User: How can a binder cover a patch of exposed hydrophobic side chains while also satisfying the charges and backbone groups around it? My target is the glutamate mutase sigma subunit from Porphyromonas.

Target sequence: MESKKTTTGKASDITIVIGVIGADAHAVGNKIIDYALNDAGYHVINLGVMVSQEQYIEAAIETNADAILVSSMYGQGEIDCQGLRDKCNEAGLKGIPLFAGGNLVVGKQKFEDVLERFKKMGFDYVYPPGTPIETTIADIDKTFGIKR

Starting 76-residue minibinder: MSEEERRRRRRLRRMLEGLSDEELRELIRELKKRLGDKDFNPYRFLSKIVFDDDAEVDEEILDVLEELLRRYKGWR

Modelled complex:
Amino acid sequence: MESKKTTTGKASDITIVIGVIGADAHAVGNKIIDYALNDAGYHVINLGVMVSQEQYIEAAIETNADAILVSSMYGQGEIDCQGLRDKCNEAGLKGIPLFAGGNLVVGKQKFEDVLERFKKMGFDYVYPPGTPIETTIADIDKTFGIKR
Amino acid sequence: MSEEERRRRRRLRRMLEGLSDEELRELIRELKKRLGDKDFNPYRFLSKIVFDDDAEVDEEILDVLEELLRRYKGWR
């Protein structure tokens, strides 16, 4: 009997598409995330910078990705992320875990308000600036049942 | 955090953005080597520098970062 994605508790069985969404060219944070996820054993597909929603989706389909992680550093990440969940659903990626991080808070907004809006857009995990990368990795581990 | 500290952070961030992939990997390796005591995580440290202008970081570690970064540029 074949079930859907059978977890073996190994990070190497999990493919994560990452990148920097929108017209954002800030590369270093995304590279650090790439390296940290690789060191944790995950299979990372790094799209680089200036990534459109369509590019995330196409890559996730082509690679049979298990999750999408969106970074934004330039202050328009919330706008760039609008509609992504709906497009994922329409493309056959229904329910794919969506993570958002970087610098998502503009001006003097409270993170709690930004978090609520991202959750309403369909993101599963949303991180304030300066969140330790270990927190993100632990959430991914929990999402996929990874044993350490 | 003072304006001088914010200027230092922005400068270091710009220097980080100027590294090639190989140079960034080498920087991370050197940070691990020099600061290989327990509880130092180079990804956590660099994430603070890149993502959080207001993060408090150990100034001695920041000095090590700046020393290493200057090696790749050869100028200021």

Reply: It has to offer nonpolar surface where water is displaced, and partners for the polar groups it buries. All structures and binding effects discussed here are computed, not measured.

User: Binder Ser47, in helix 3, only grazes target Ile32. What does Ser47 to Gly do?

Reply: The variant is predicted to bind about as well, so the starting design remains the current lead. Glycine also just brushes Ile32, suggesting that the hydroxyl contributes little.

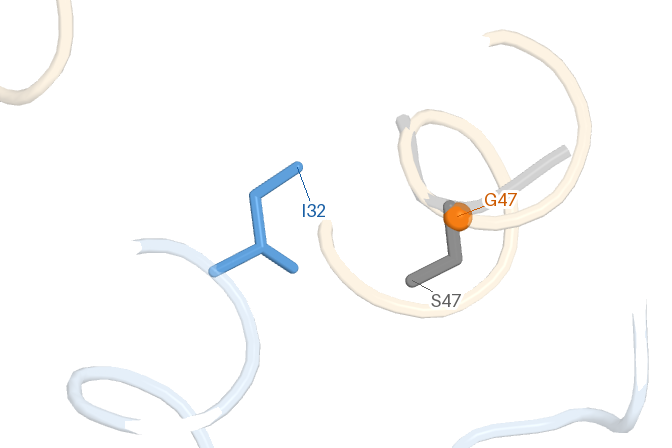
Ser47 to Gly near target Ile32, with the old side chain gray, the new orange and target residues blue. Only one of the repeated predictions is pictured each time, with dashes for its possible hydrogen bonds; the discussion ignores those that don't recur across predictions.

User: In helix 2, binder Asp21 forms a salt bridge with target Lys31. What about Asp21 to Leu?

Reply: It is predicted to bind far worse. No reliable binding arrangement emerges, possibly because leucine cannot balance the lysine's charge.

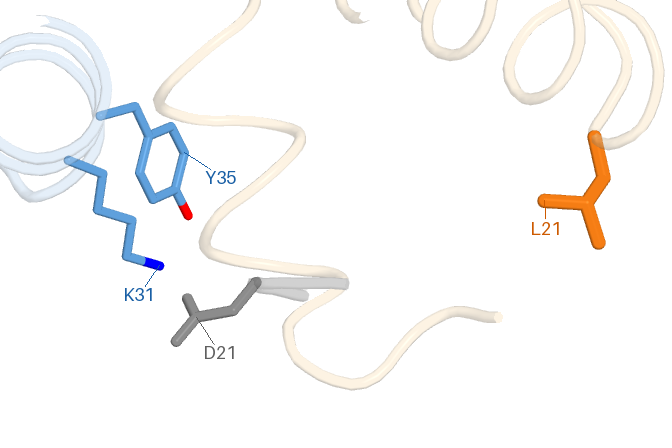
Asp21 to Leu, overlaid on the earlier design's pose, with target Lys31 and Tyr35.

User: Binder Glu17, in helix 1, hydrogen-bonds to the backbone of target Ala27 and Val28 and rests against Val28. And Glu17 to Arg?

Reply: Predicted binding is far worse, and the binder's placement becomes uncertain. Arginine probably cannot stand in for a carboxylate that accepts backbone hydrogen bonds.

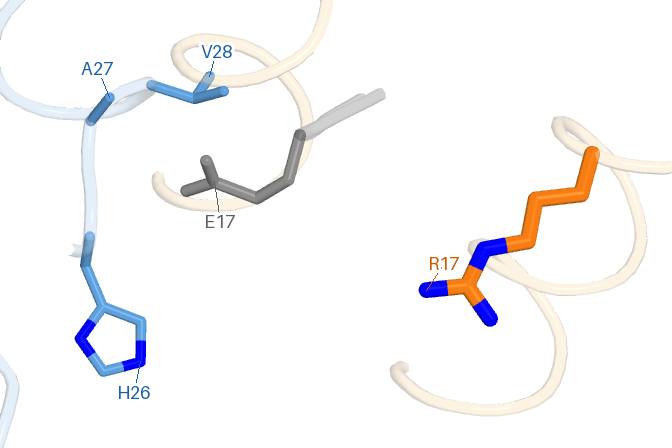
Glu17 to Arg, overlaid on the earlier design's pose, with target His26, Ala27 and Val28.

User: Suppose Glu17 to Asn comes with Leu46 to Tyr, where the binder's leucine lies against target Ile32?

Reply: That pair is predicted to bind far worse, with no dependable model of the complex. Asparagine may be too short or tyrosine too bulky, but their effects cannot be separated.

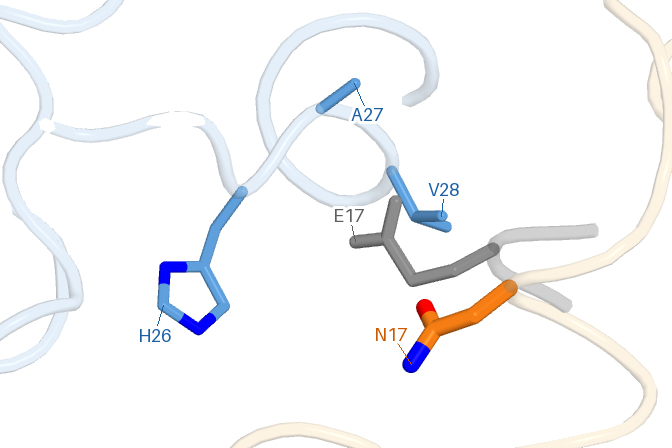
Glu17 to Asn beside target His26, Ala27 and Val28.

User: Back at the salt bridge to target Lys31, how does Asp21 to Gln fare?

Reply: This variant is predicted to bind far worse and cannot be placed reliably. Since polar glutamine fares like leucine, the negative charge seems to be what matters.

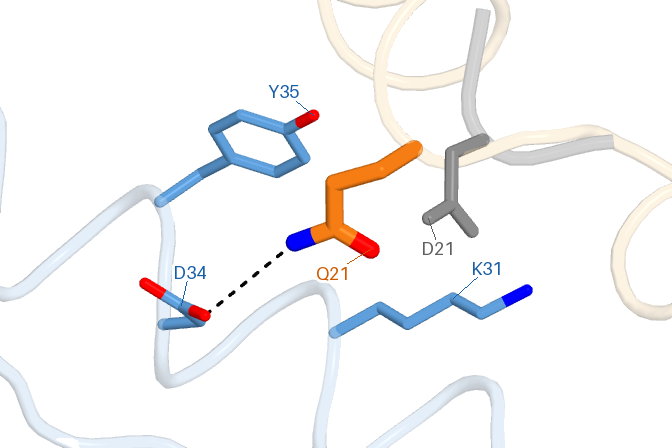
Asp21 to Gln with target Lys31, Asp34 and Tyr35.

User: Binder Arg44 leans on target Glu134, while binder Val50 skims target Val28, Gly29 and Ile32. What of Arg44 to Gln with Val50 to Ile?

Reply: Together they are predicted to bind worse. Gln44 touches target Pro132 and Glu134, and Ile50 settles against Val28 and Gly29. Binder Leu24 gains target Ile32, while binder Leu16 loses Val28. These contacts do not clearly explain the decline.

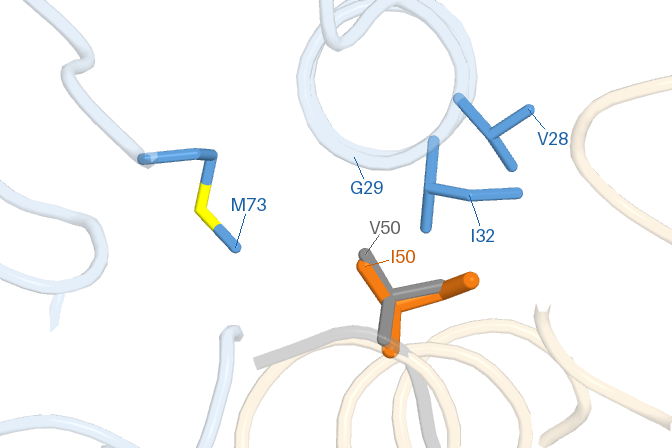
Val50 to Ile among target Val28, Gly29, Ile32 and Met73.

User: What happens with Leu46 to Asn, at the contact with target Ile32?

Reply: The prediction is far worse binding, without a trustworthy docked position. A short polar amide is probably a poor cover for isoleucine's hydrocarbon surface.

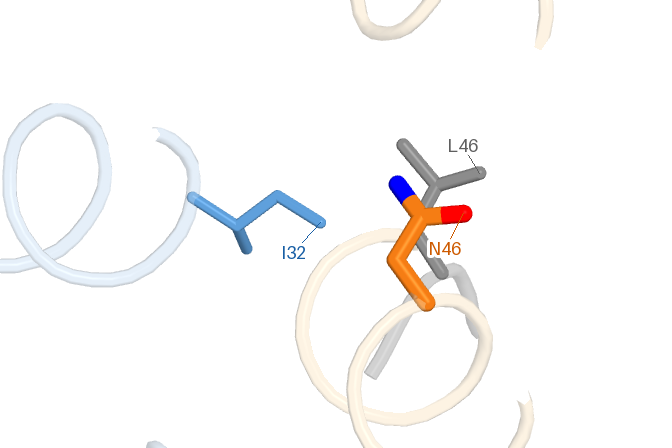
Leu46 to Asn next to target Ile32.

User: Binder Tyr43, in helix 3, lies across target Ile32, Tyr35, Ala36 and Asp39, hydrogen-bonding to Asp39. How about Tyr43 to Phe, plus Asp21 to Trp opposite target Lys31?

Reply: The combination is predicted to bind worse. Trp21 rests on target Lys31 and Asp34 without a salt bridge. Phe43 trades Ile32 for target Ile133 and loses the hydrogen bond, while binder Lys32 loses its salt bridge to Asp39. Tryptophan's packing and a new backbone hydrogen bond from binder Leu19 to Lys31 may partly offset these losses.

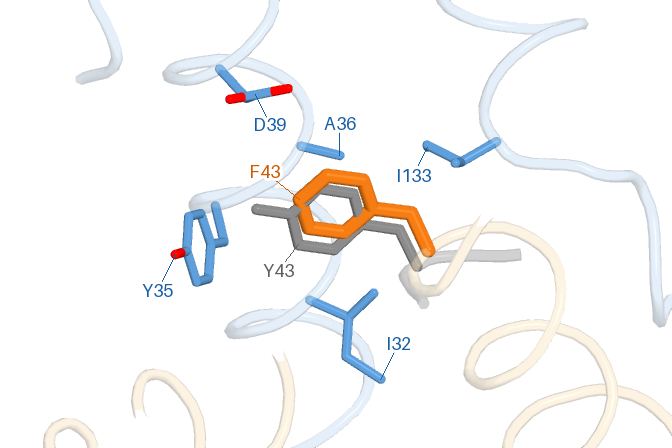
Tyr43 to Phe with target Ile32, Tyr35, Ala36, Asp39 and Ile133.

User: Binder Phe51, also in helix 3, contacts target Gly29, Met73 and Gly102. What does Phe51 to Glu give?

Reply: It is predicted to bind far better and becomes the current lead. Glu51 keeps Met73 and Gly102, reaches target Pro129 and hydrogen-bonds to the backbone of target Gly130. This loop likely favors an acceptor, which phenylalanine lacks. Other contacts shift too: binder Val50 gains target Val28, and binder Lys32 loses its bridge to Asp39.

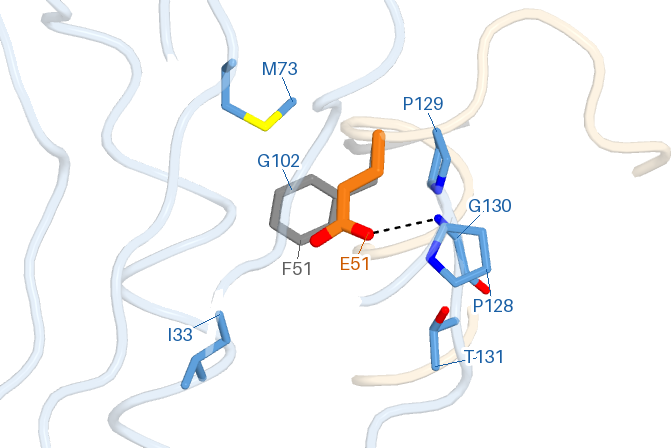
Phe51 to Glu with target Met73, Gly102, Pro129 and Gly130.

User: Binder Lys32 now has no steady partner, and Arg44 touches target Pro132 and forms a salt bridge with Glu134. What about Lys32 to Arg with Arg44 to Thr?

Reply: This variant is predicted to bind better, so both replacements join Glu51 in the current lead. Arg32 forms a salt bridge with target Asp39. Thr44 keeps Pro132 and hydrogen-bonds to target Glu134 and the Ile133 backbone. Arginine's reach and threonine's compact hydroxyl may both help, though neither is tested alone.

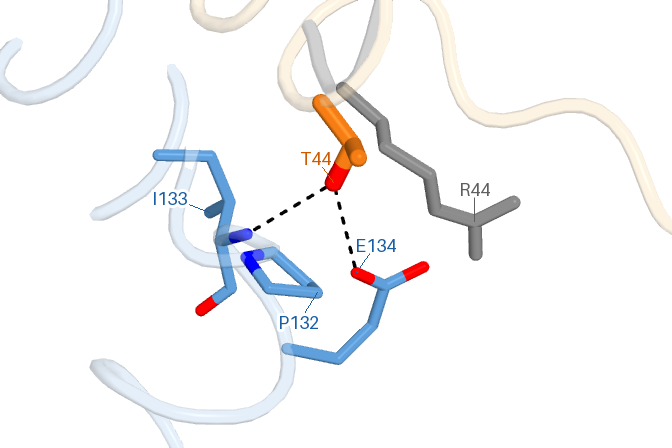
Arg44 to Thr beside target Pro132, Ile133 and Glu134.

User: Binder Leu46 still meets target Ile32. And Leu46 to Met?

Reply: Predicted binding is essentially unchanged, and the current lead keeps leucine. Methionine also covers Ile32, so another flexible hydrophobic side chain appears acceptable, although binder Arg32 loses its salt bridge.

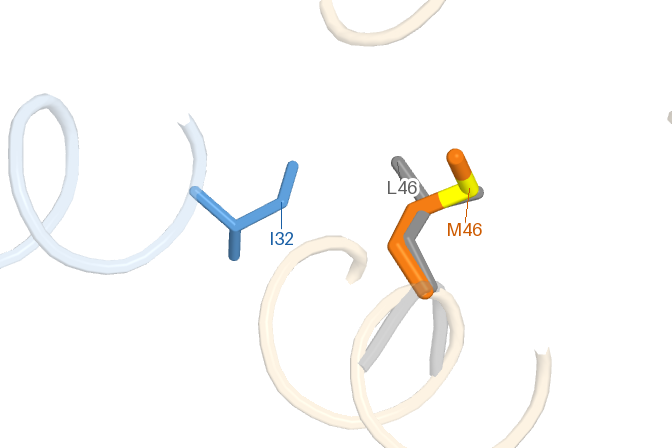
Leu46 to Met next to target Ile32.

User: What if Leu46 to Met accompanies Tyr43 to Phe, at the hydrogen bond to target Asp39?

Reply: Then the design is predicted to bind far worse. Both positions keep their packing partners, but the hydrogen bond disappears. Because methionine alone changes little, the missing hydroxyl is the likely cause.

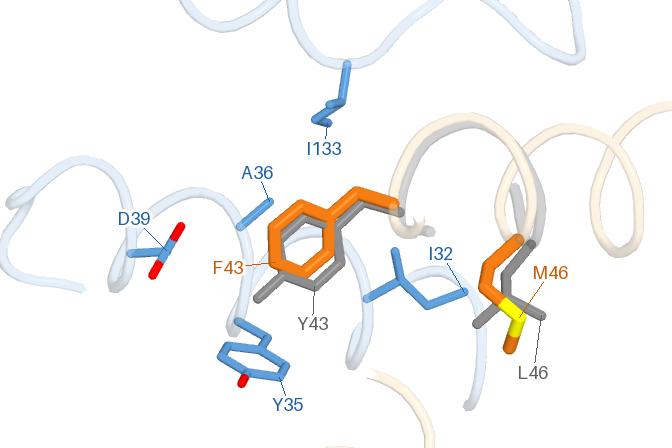
Tyr43 to Phe and Leu46 to Met with target Ile32, Tyr35, Ala36, Asp39 and Ile133.

User: Binder Lys48 sits against target Gly130. Does Lys48 to Gln matter?

Reply: It is predicted to bind about equally well, and the current lead stands. Glutamine keeps the contact and adds a hydrogen bond to the Gly130 backbone, which perhaps only repays the cost of displacing water.

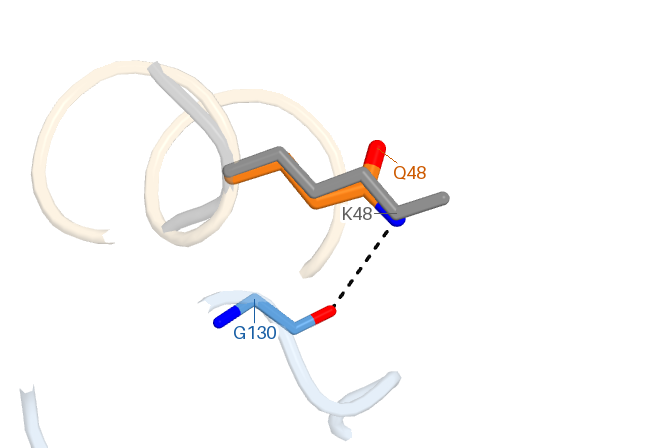
Lys48 to Gln beside target Gly130.

User: Binder Arg25, in helix 2, lies against target Tyr35. How does Arg25 to Glu fare with Tyr43 to Phe?

Reply: Far worse binding is predicted. Glu25 still touches Tyr35, and Phe43 keeps its neighbors but cannot hydrogen-bond to target Asp39. That again suggests the hydroxyl, though the charge reversal may contribute.

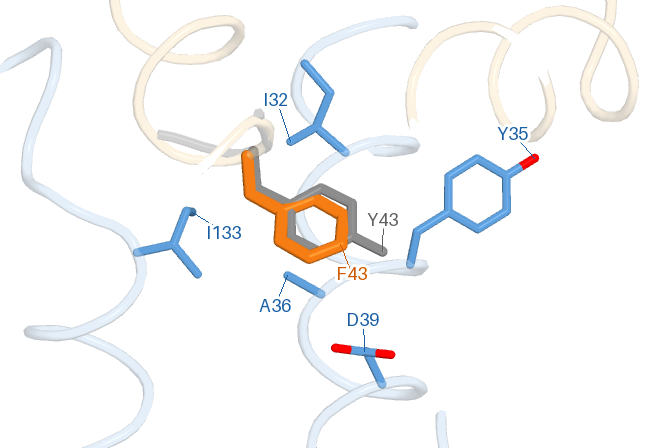
Tyr43 to Phe amid target Ile32, Tyr35, Ala36, Asp39 and Ile133.

User: And Leu46 to Gln, facing target Ile32?

Reply: The variant is predicted to bind far worse, and its position on the target is unresolved. Glutamine is close to methionine in size, so polarity is the probable problem, as with asparagine.

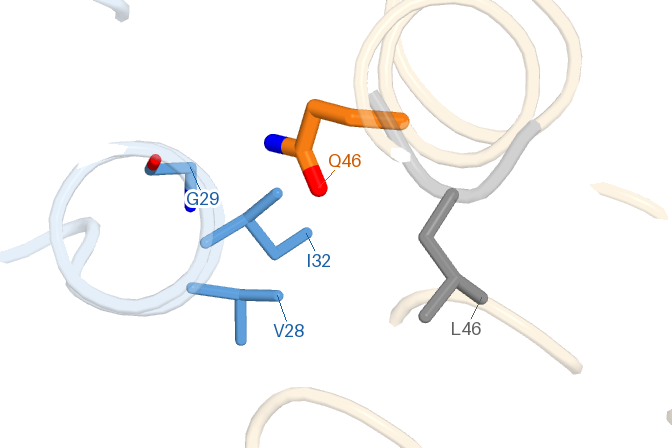
Leu46 to Gln, overlaid on the earlier design's pose, with target Val28, Gly29 and Ile32.

User: Binder Glu17 now rests on target His26 and Val28, and Tyr43 spans target Ile32, Tyr35, Ala36, Asp39 and Ile133. What about Glu17 to Ala with Tyr43 to Thr?

Reply: The pair is predicted to bind worse. Ala17 hardly reaches Val28, Thr43 loses Asp39 and Ile133, and binder Arg32 loses its salt bridge. Both smaller side chains probably leave surface uncovered, but the contacts do not explain why the penalty is milder than in the last two Phe43 variants.

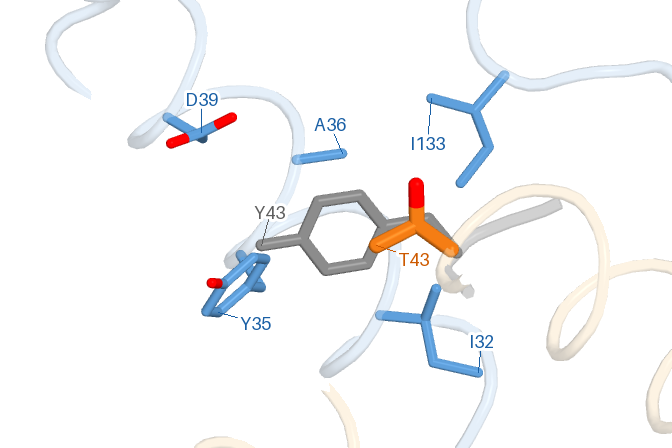
Tyr43 to Thr with target Ile32, Tyr35, Ala36, Asp39 and Ile133.

User: Binder Ile28, in helix 2, presses on target Tyr35. What does Ile28 to Glu do?

Reply: It is predicted to bind far worse. Glu28 brings a negative charge close to target Asp39, and the bridge from binder Arg32 is lost. Repulsion and lost hydrophobic contact are the likely reasons.

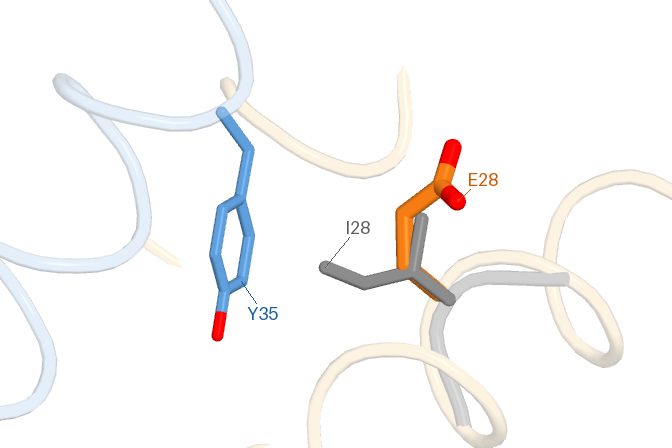
Ile28 to Glu near target Tyr35.

User: Which design is best overall, and what does this target want?

Reply: The best carries Lys32 to Arg, Arg44 to Thr and Phe51 to Glu, and is predicted to bind far better than the start.

Final sequence: MSEEERRRRRRLRRMLEGLSDEELRELIRELRKRLGDKDFNPYTFLSKIVEDDDAEVDEEILDVLEELLRRYKGWR

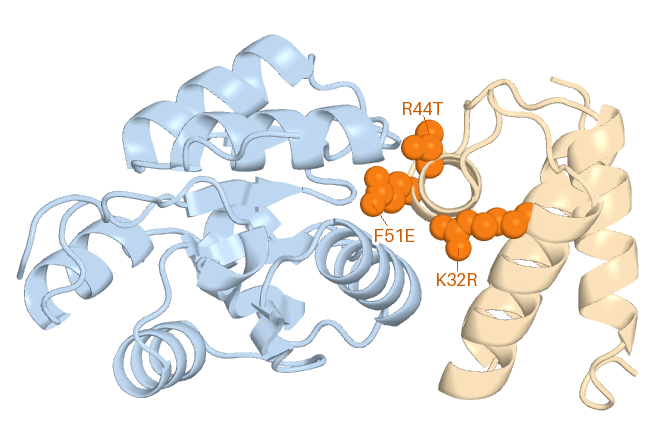
The final complex, with the target pale blue, the binder pale orange and side chains that differ from the start as orange spheres.

The predictions favor hydrophobic cover for the target helix: leucine or methionine at binder position 46 against target Ile32, and binder Leu24 and Ile28 against target Tyr35. Binder position 43 favors tyrosine, whose ring covers that helix while its hydroxyl reaches target Asp39.

Around this core, they favor matched polar partners: binder Asp21 for target Lys31, binder Glu51 for the target Gly130 backbone, and binder Glu17 beside target Val28. Binder Arg32 and Thr44 are favored as a pair, meeting target Asp39 and target Ile133 and Glu134, respectively. Binder positions 47 and 48 tolerate the replacements tried.

The predictions argue against polar amides at binder position 46, losing the charge at 21 or the hydroxyl at 43, arginine at 17, and a negative charge at 28.